User: The target is an ATP-binding protein from Streptomyces.

Target sequence: MANRPGAAWTLESQPWSAPKAARLVDQQLAQWGAQGPGTTAELVTLLVATAVADGGRRVSLHLAEQNGAALVLALSHQPTPPPLDDTALSRLRTLGALSCGTETTIHGRTVWAVVALTPQNRPPNADRRFPKPPTANRQTGAPRRRT

Starting minibinder: QLDVEIRLKIGDRNFEIDLPADSETIERTMEFLARFFARDPKEAAEFVREFKREFRKFLRELRRQ

Predicted starting complex, target first:
């Protein structure tokens, strides 16, 4: 299995991080010469909003590419999250996830989705200085409890 | 389209996975998860074994119905 570049961001655990995450994912996929389904922004928004609702200190967003698909995942860093909405995974599937799921550990809950990628037929913007620096993803979110 | 829910416990890690009963999607998902969640090659191999075992259990339950 070939190694693929990945991307990771640290986001504040706040509502505005969900639409920011959607933009970050779309930009990163474009840099890789790919795009997800038309619902990708909504899917990423749901992943990050779910992580924000867990109430941890920050949200870690990860994106990986392999064999024409991408894995997008959000880690809430809340070791004792509230119960996940019963419909969360089915909503991800409806938004175009090929598969989705969760992992729960002592470090928090991860919610993730796999989406299909297609090659990008046009450059997103020829006058842009891509990639845009992701410096905002190095900021920590609002302080939360520590254990 | 038939949906499958697979639950795995690999060491101290608990996974819940929702996917269609489609062989391409299942293999692709298994490979992603083994690559990106396993902490070492032994855990990746264990993940693959446990994933396949749960899927075979699902198939057996379908045949009984």
């Amino acid at each position: 299995m070939a190694n693929r570049p990945g991307a990771a961001w640290t986001l504040e655990s706040q509502p505005w991080s969900a639409p920011k995450a959607a933009r970050l994912v779309d930009q990163q996929l474009a840099q890789w010469g790919a795009q997800g389904p038309g619902t990708t922004a909504e899917l990423v928004t749901l992943l990050v909003a779910t992580a924000v609702a867990d109430g941890g200190r920050r949200v870690s967003l990860h994106l990986a590419e392999q064999n024409g698909a991408a894995l997008v995942l959000a880690l809430s860093h809340q070791p004792t999250p509230p119960p996940l909405d019963d419909t969360a995974l089915s909503r991800l599937r409806t938004l175009g996830a090929l598969s989705c799921g969760t992992e729960t550990t002592i470090h928090g809950r991860t919610v993730w989705a796999v989406v299909a990628l297609t090659p990008q037929n046009r450059p997103p913007n020829a006058d842009r200085r891509f990639p845009k620096p992701p410096t905002a993803n190095r900021q920590t979110g609002a302080p939360r409890r520590r254990t | 389209q038939l949906d499958v829910e697979i639950r795995l416990k690999i060491g101290d890690r608990n996974f819940e996975i929702d996917l269609p009963a489609d062989s391409e999607t299942i293999e692709r998902t298994m490979e992603f998860l083994a690559r990106f969640f396993a902490r070492d090659p032994k855990e990746a191999a264990e993940f693959v074994r446990e994933f396949k075992r749960e899927f075979r259990k699902f198939l057996r339950e379908l045949r009984r119905q």

Model: All structures and outcomes here come from structure prediction, and none rests on a binding measurement.

User: What happens in the first round, with F15Y, E31P and L33K in the binder?

Model: Predicted affinity falls sharply. In the parent, Phe15 on the second strand rests against target Glu103. On the first helix, Leu33 meets target Trp112, while Glu31 only grazes target Gln66 and Asn67. The variant cannot be placed reliably, so its contacts are unknown. A proline within a helix and a charge beside an aromatic ring are both plausible liabilities.

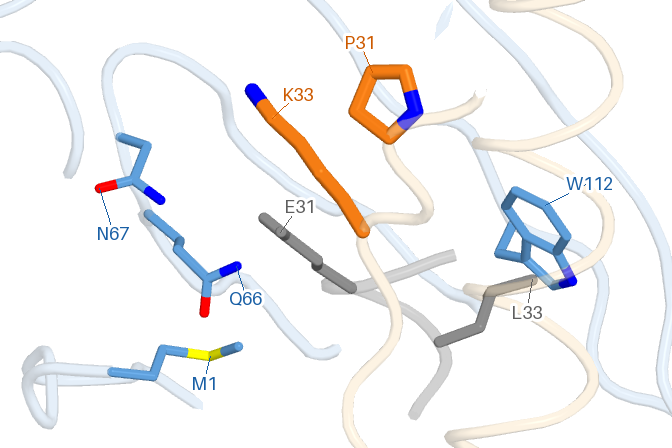
E31P and L33K overlaid on the parent's pose near target Gln66, Asn67 and Trp112, with old side chains gray, new ones orange and target residues blue. Each close-up shows one of several predicted models, with close polar atoms joined by dashes; the text goes by what most predictions agree on, which may be fewer bonds.

User: What about E31R, F32L and L33W?

Model: This variant is predicted to bind much more weakly. Binder Phe32 nestles among target Glu65, Gln66, Ala69, Ala70, Leu71 and Val114, whereas the smaller leucine reaches only Gln66 and Val114. Trp33 makes no consistent target contact, and Arg31 stays peripheral. Binder Arg35 also loses its hydrogen bond to target Gln66. Poorer nonpolar packing along the helix is a likely cause.

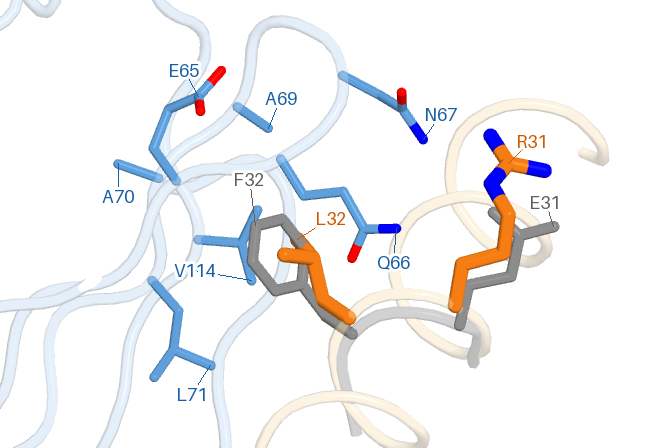
F32L and E31R with target Gln66, Asn67, Leu71 and Val114.

User: How do L19Q and L33D fare?

Model: The pair is predicted to be very harmful. Gln19, on the second strand, keeps leucine's contact with target Ser99, but Asp33 gives up target Trp112. The binder shifts, bringing its Phe15 against Trp112, while its Thr25 leaves target Leu98, its Arg28 leaves target Ala69 and its Thr29 stops hydrogen bonding to Ser99. Polar groups may be costly to bury where these leucines sat.

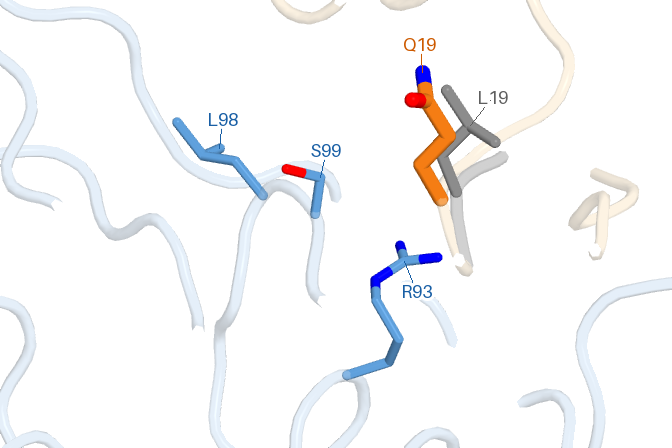
L19Q with target Arg93, Leu98 and Ser99, the old binder overlaid on the new pose.

User: And Q1D, F32Y and R35L?

Model: Predicted affinity decreases. The binder moves, and Tyr32 retains only target Val114 from the broad patch that phenylalanine covered, perhaps because its hydroxyl fits poorly. Leu35 cannot replace arginine's hydrogen bond to target Gln66 and loses target Met1 and Arg4 as well. At the binder's tip, Asp1 gives up a faint contact with target Arg93.

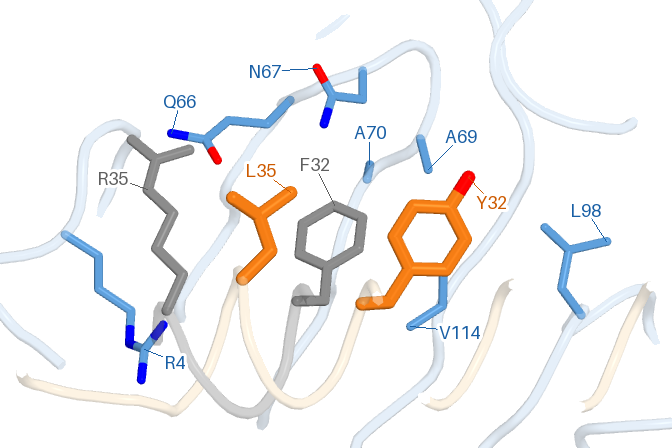
F32Y and R35L with target Arg4, Gln66, Ala69 and Val114.

User: What do D3I and L33N do?

Model: They are predicted to be strongly harmful, and no dependable pose emerges. Isoleucine cannot form the salt bridge that Asp3, on the first strand, makes with target Arg93. Asparagine puts a polar amide where Leu33 met target Trp112. Every variant replacing Leu33 so far has done badly, though each carries other mutations too.

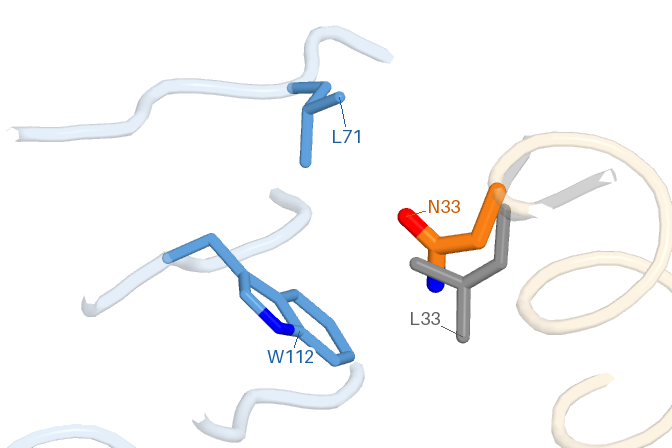
L33N overlaid on the parent's pose beside target Leu71 and Trp112.

User: What about I17H alone?

Model: Predicted affinity falls steeply, and the binder's placement becomes uncertain. Ile17 extends from the second strand to target Trp112. Its branched, nonpolar side chain suits both a strand and the face of an indole ring, and the more polar histidine probably serves neither as well.

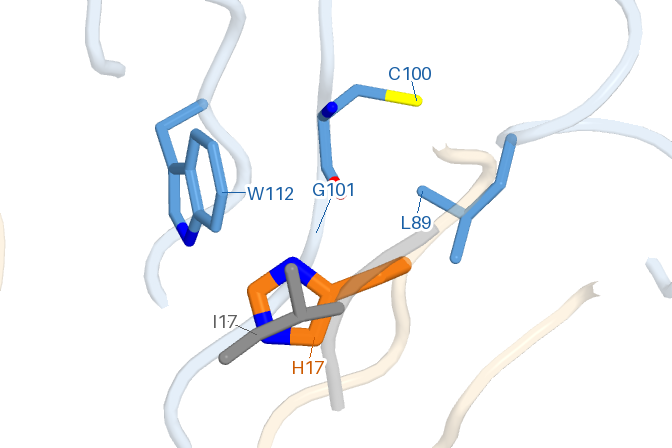
I17H overlaid on the parent's pose near target Cys100, Gly101 and Trp112.

User: How about D12W, L19E and R35M?

Model: The variant is predicted to bind far more weakly, with no trustworthy pose to inspect. Binder Asp12 lies in a loop and just brushes target Thr104. Glu19 brings a charge to where leucine met target Ser99, and Met35 lacks the group with which arginine hydrogen bonds to target Gln66. Any of these could contribute.

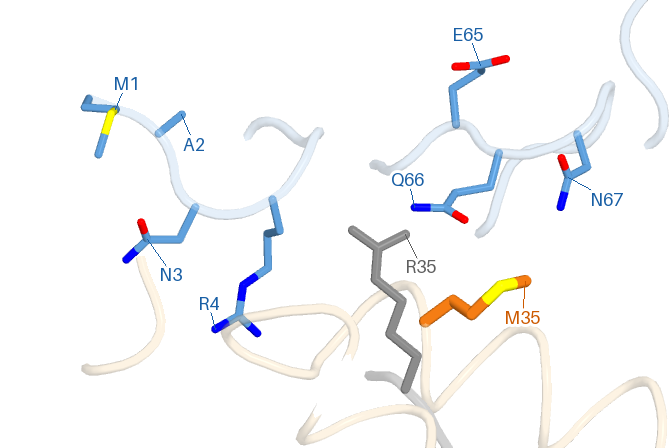
R35M with target Met1, Arg4, Glu65 and Gln66.

User: What follows from R13F, T29H and F32M?

Model: Predicted affinity decreases greatly, and the binding mode is unresolved. The mutations remove binder Arg13's salt bridge to target Glu103, the Phe32 ring, and the small Thr29, which hydrogen bonds to target Ser99 and touches target Trp112. Histidine may be too bulky for that spot, but the effects cannot be separated.

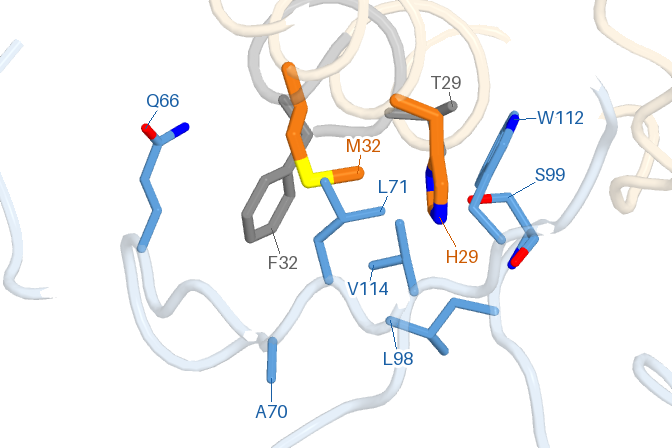
F32M and T29H overlaid on the parent's pose near target Leu71, Ser99, Trp112 and Val114.

User: And N14R by itself?

Model: It is predicted to bind more tightly and becomes the parent. Binder Asn14, on the second strand, forms a backbone hydrogen bond with target Thr104. Arginine keeps that bond and also lies against Thr104, with a shift in pose. Its long side chain plausibly adds contact across the paired strands.

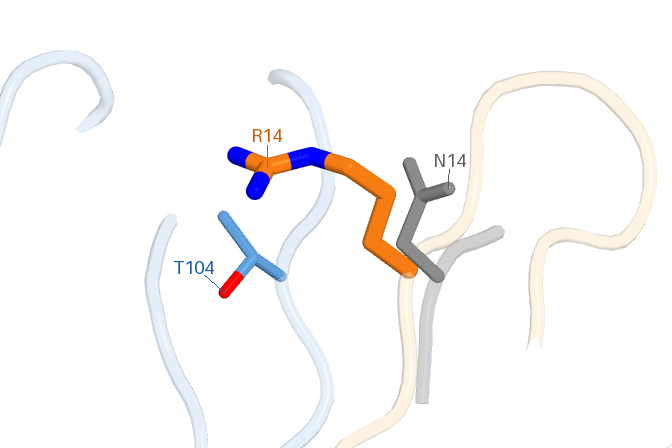
N14R beside target Thr104.

User: What does P20D do to this parent?

Model: Predicted affinity falls. Binder Pro20, toward the end of the second strand, leans on target Arg93, and aspartate forms a salt bridge with it instead. However, the pose shifts, separating binder Arg13 from target Thr105, the Arg14 side chain from target Thr104, and binder Thr29 from target Trp112. The new charge pair apparently does not repay those losses.

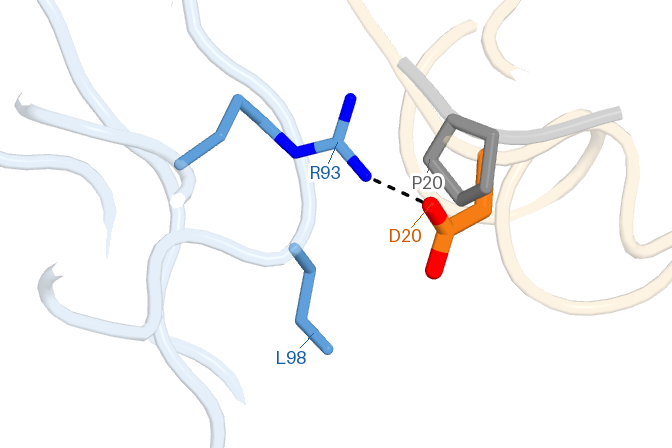
P20D with target Arg93 and Leu98.

User: How does F15Q turn out?

Model: It is predicted to be very harmful. Gln15 stays against target Glu103 and adds hydrogen bonds to it and to target Trp112, while the binder's helix gains others to target Gln66 and Asn67. But in the altered pose, binder Arg14 loses both its backbone bond and its packing with target Thr104, and binder Leu19 leaves target Ser99. The phenyl ring may help seat the strand, which seems to matter more than extra polar contacts.

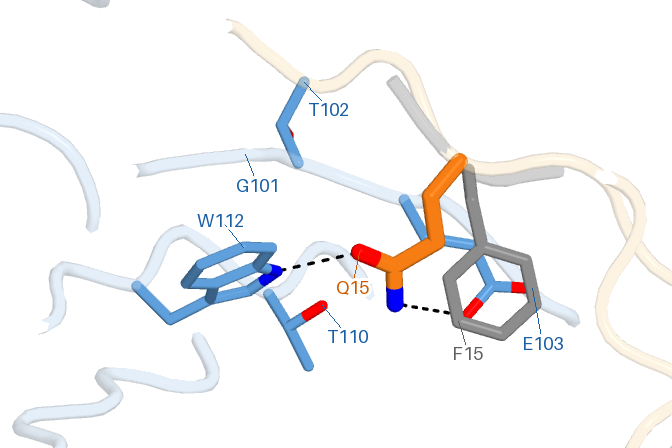
F15Q with target Glu103, Thr110 and Trp112.

User: What about R13K, D18V and T25I?

Model: Predicted affinity rises, and all three carry forward. Lys13 still meets target Thr105 but drops arginine's salt bridge to target Glu103. Val18 trades aspartate's salt bridge for packing against target Arg93, keeping the contact with target Leu89 and the backbone bond to target Cys100. On the helix, Ile25 meets target Leu98 as threonine did. The pose shifts too. Valine's preference for strands and a better nonpolar match at both leucines could explain the gain, though no mutation is isolated.

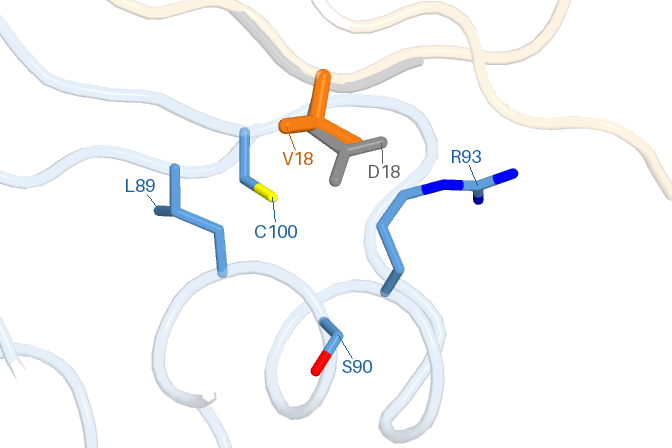
D18V with target Leu89, Arg93 and Cys100.

User: And E31Y with F36E?

Model: The pair is predicted to be helpful, giving a new parent. Phe36, on the binder's helix, touches target Ala64, Leu71 and Leu73. Glutamate loses Leu73 but keeps the others and hydrogen bonds to target His62, so its carbon stem may supply packing while its tip finds a polar partner. Tyr31 only skims target Gln66, and binder Arg35 now rests against Gln66 instead of hydrogen bonding to it. The contacts point toward Glu36, but Tyr31 may share the credit.

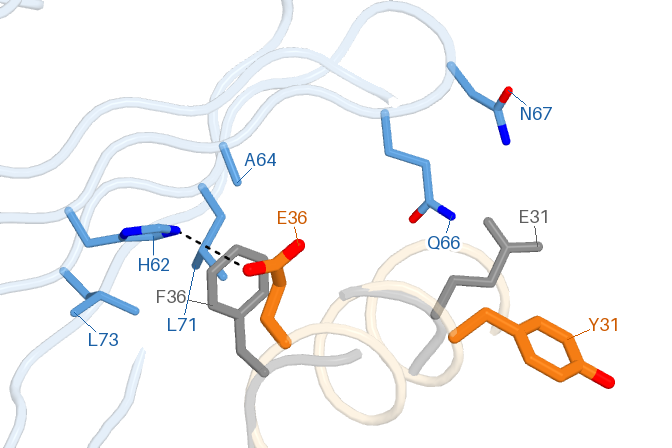
F36E and E31Y with target His62, Ala64, Gln66 and Leu71.

User: What comes of D12H, P20L and F32L?

Model: The variant is predicted to bind much more weakly. His12 remains marginal near target Thr104, and Leu20 keeps target Arg93 while adding a backbone bond to target Leu98. Leu32, however, makes only glancing contact with the patch phenylalanine filled. Nearby, binder Glu36 loses target Ala64, and binder Arg35 switches its hydrogen bond from the backbone of target Glu65 to Gln66. As in round 2, the missing ring is a likely culprit.

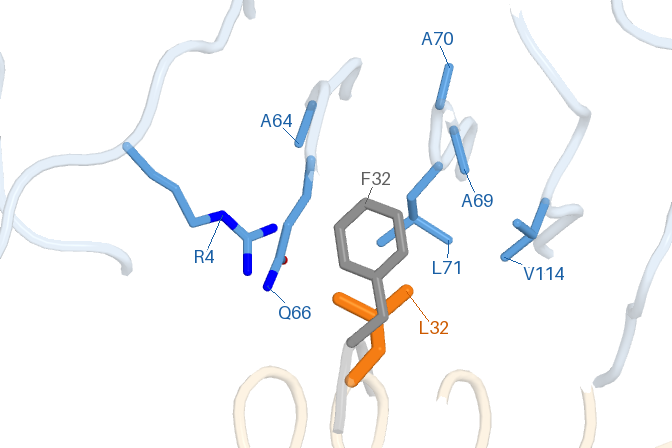
F32L with target Ala64, Gln66, Leu71 and Val114.

User: How about K13Y, R14K and R35N?

Model: Predicted affinity decreases markedly. Tyr13 adds target Glu103 to its contact with Thr105, but Lys14 loses the backbone bond and close packing with target Thr104. The short Asn35 no longer reaches target Glu65 or Gln66. Binder Glu36 exchanges target Ala64 for Leu73, and binder Phe37 loses target Thr110 and Trp112. Both strand and helix appear to loosen.

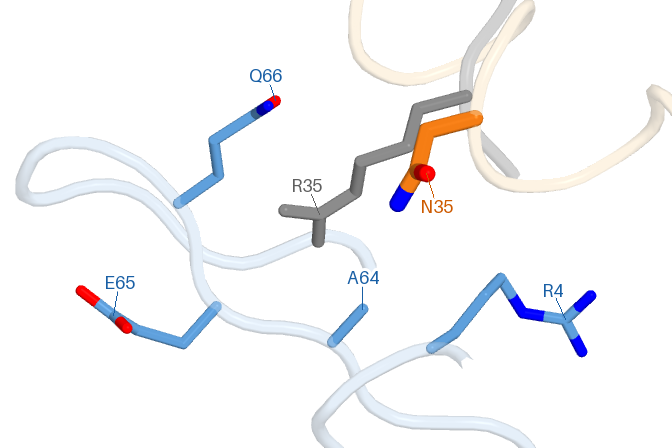
R35N with target Arg4, Glu65 and Gln66.

User: And P20Y?

Model: It is predicted to be severely harmful. Proline's compact ring sat against target Arg93, and tyrosine is much bulkier and leaves the backbone freer. Since aspartate also did worse here, proline may be setting the strand's shape, but the variant has no reliable pose to confirm that.

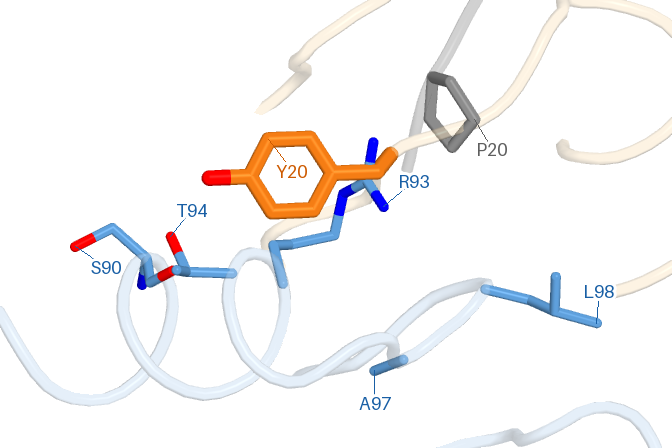
P20Y overlaid on the parent's pose near target Arg93, Ala97 and Leu98.

User: Which design is best overall?

Model: The round 13 design, carrying R13K, N14R, D18V, T25I, E31Y and F36E. It is predicted to bind far more tightly than the starting design, with a confidently modelled interface.

Its sequence is: QLDVEIRLKIGDKRFEIVLPADSEIIERTMYFLAREFARDPKEAAEFVREFKREFRKFLRELRRQ

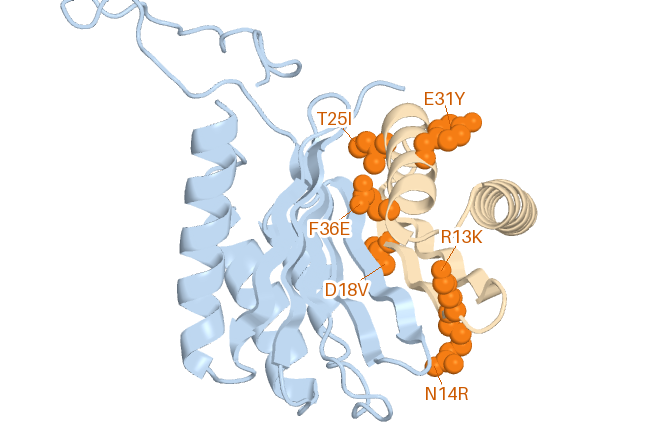
The final complex, with the target pale blue, the binder pale orange and side chains that differ from the start as orange spheres.

User: What does this target want from a binder?

Model: The predictions favor a strand paired with the target's own, with backbone bonds from binder positions 14, 16 and 18 to target Thr104, Thr102 and Cys100. Single mutations support a long arginine at 14, nonpolar Phe15 and Ile17, and compact Pro20.

They also favor a helix covering the neighboring sheet, though this evidence comes from combined mutations. Binder Phe32 fills the patch around target Leu71 and Val114, Leu33 and Phe37 meet target Trp112, and small, polar Thr29 bonds to target Ser99. Around this core, nonpolar Val18, Leu19 and Ile25 fit well, as do Arg35 reaching the backbone of target Glu65 and Glu36 reaching target His62.

The predictions argue against polar replacements at binder positions 15, 17, 19 and 33, against replacing Pro20 or the Phe32 ring, and against shortening Arg35. They also disfavor salt bridges or hydrogen bonds gained at the expense of strand pairing and close packing.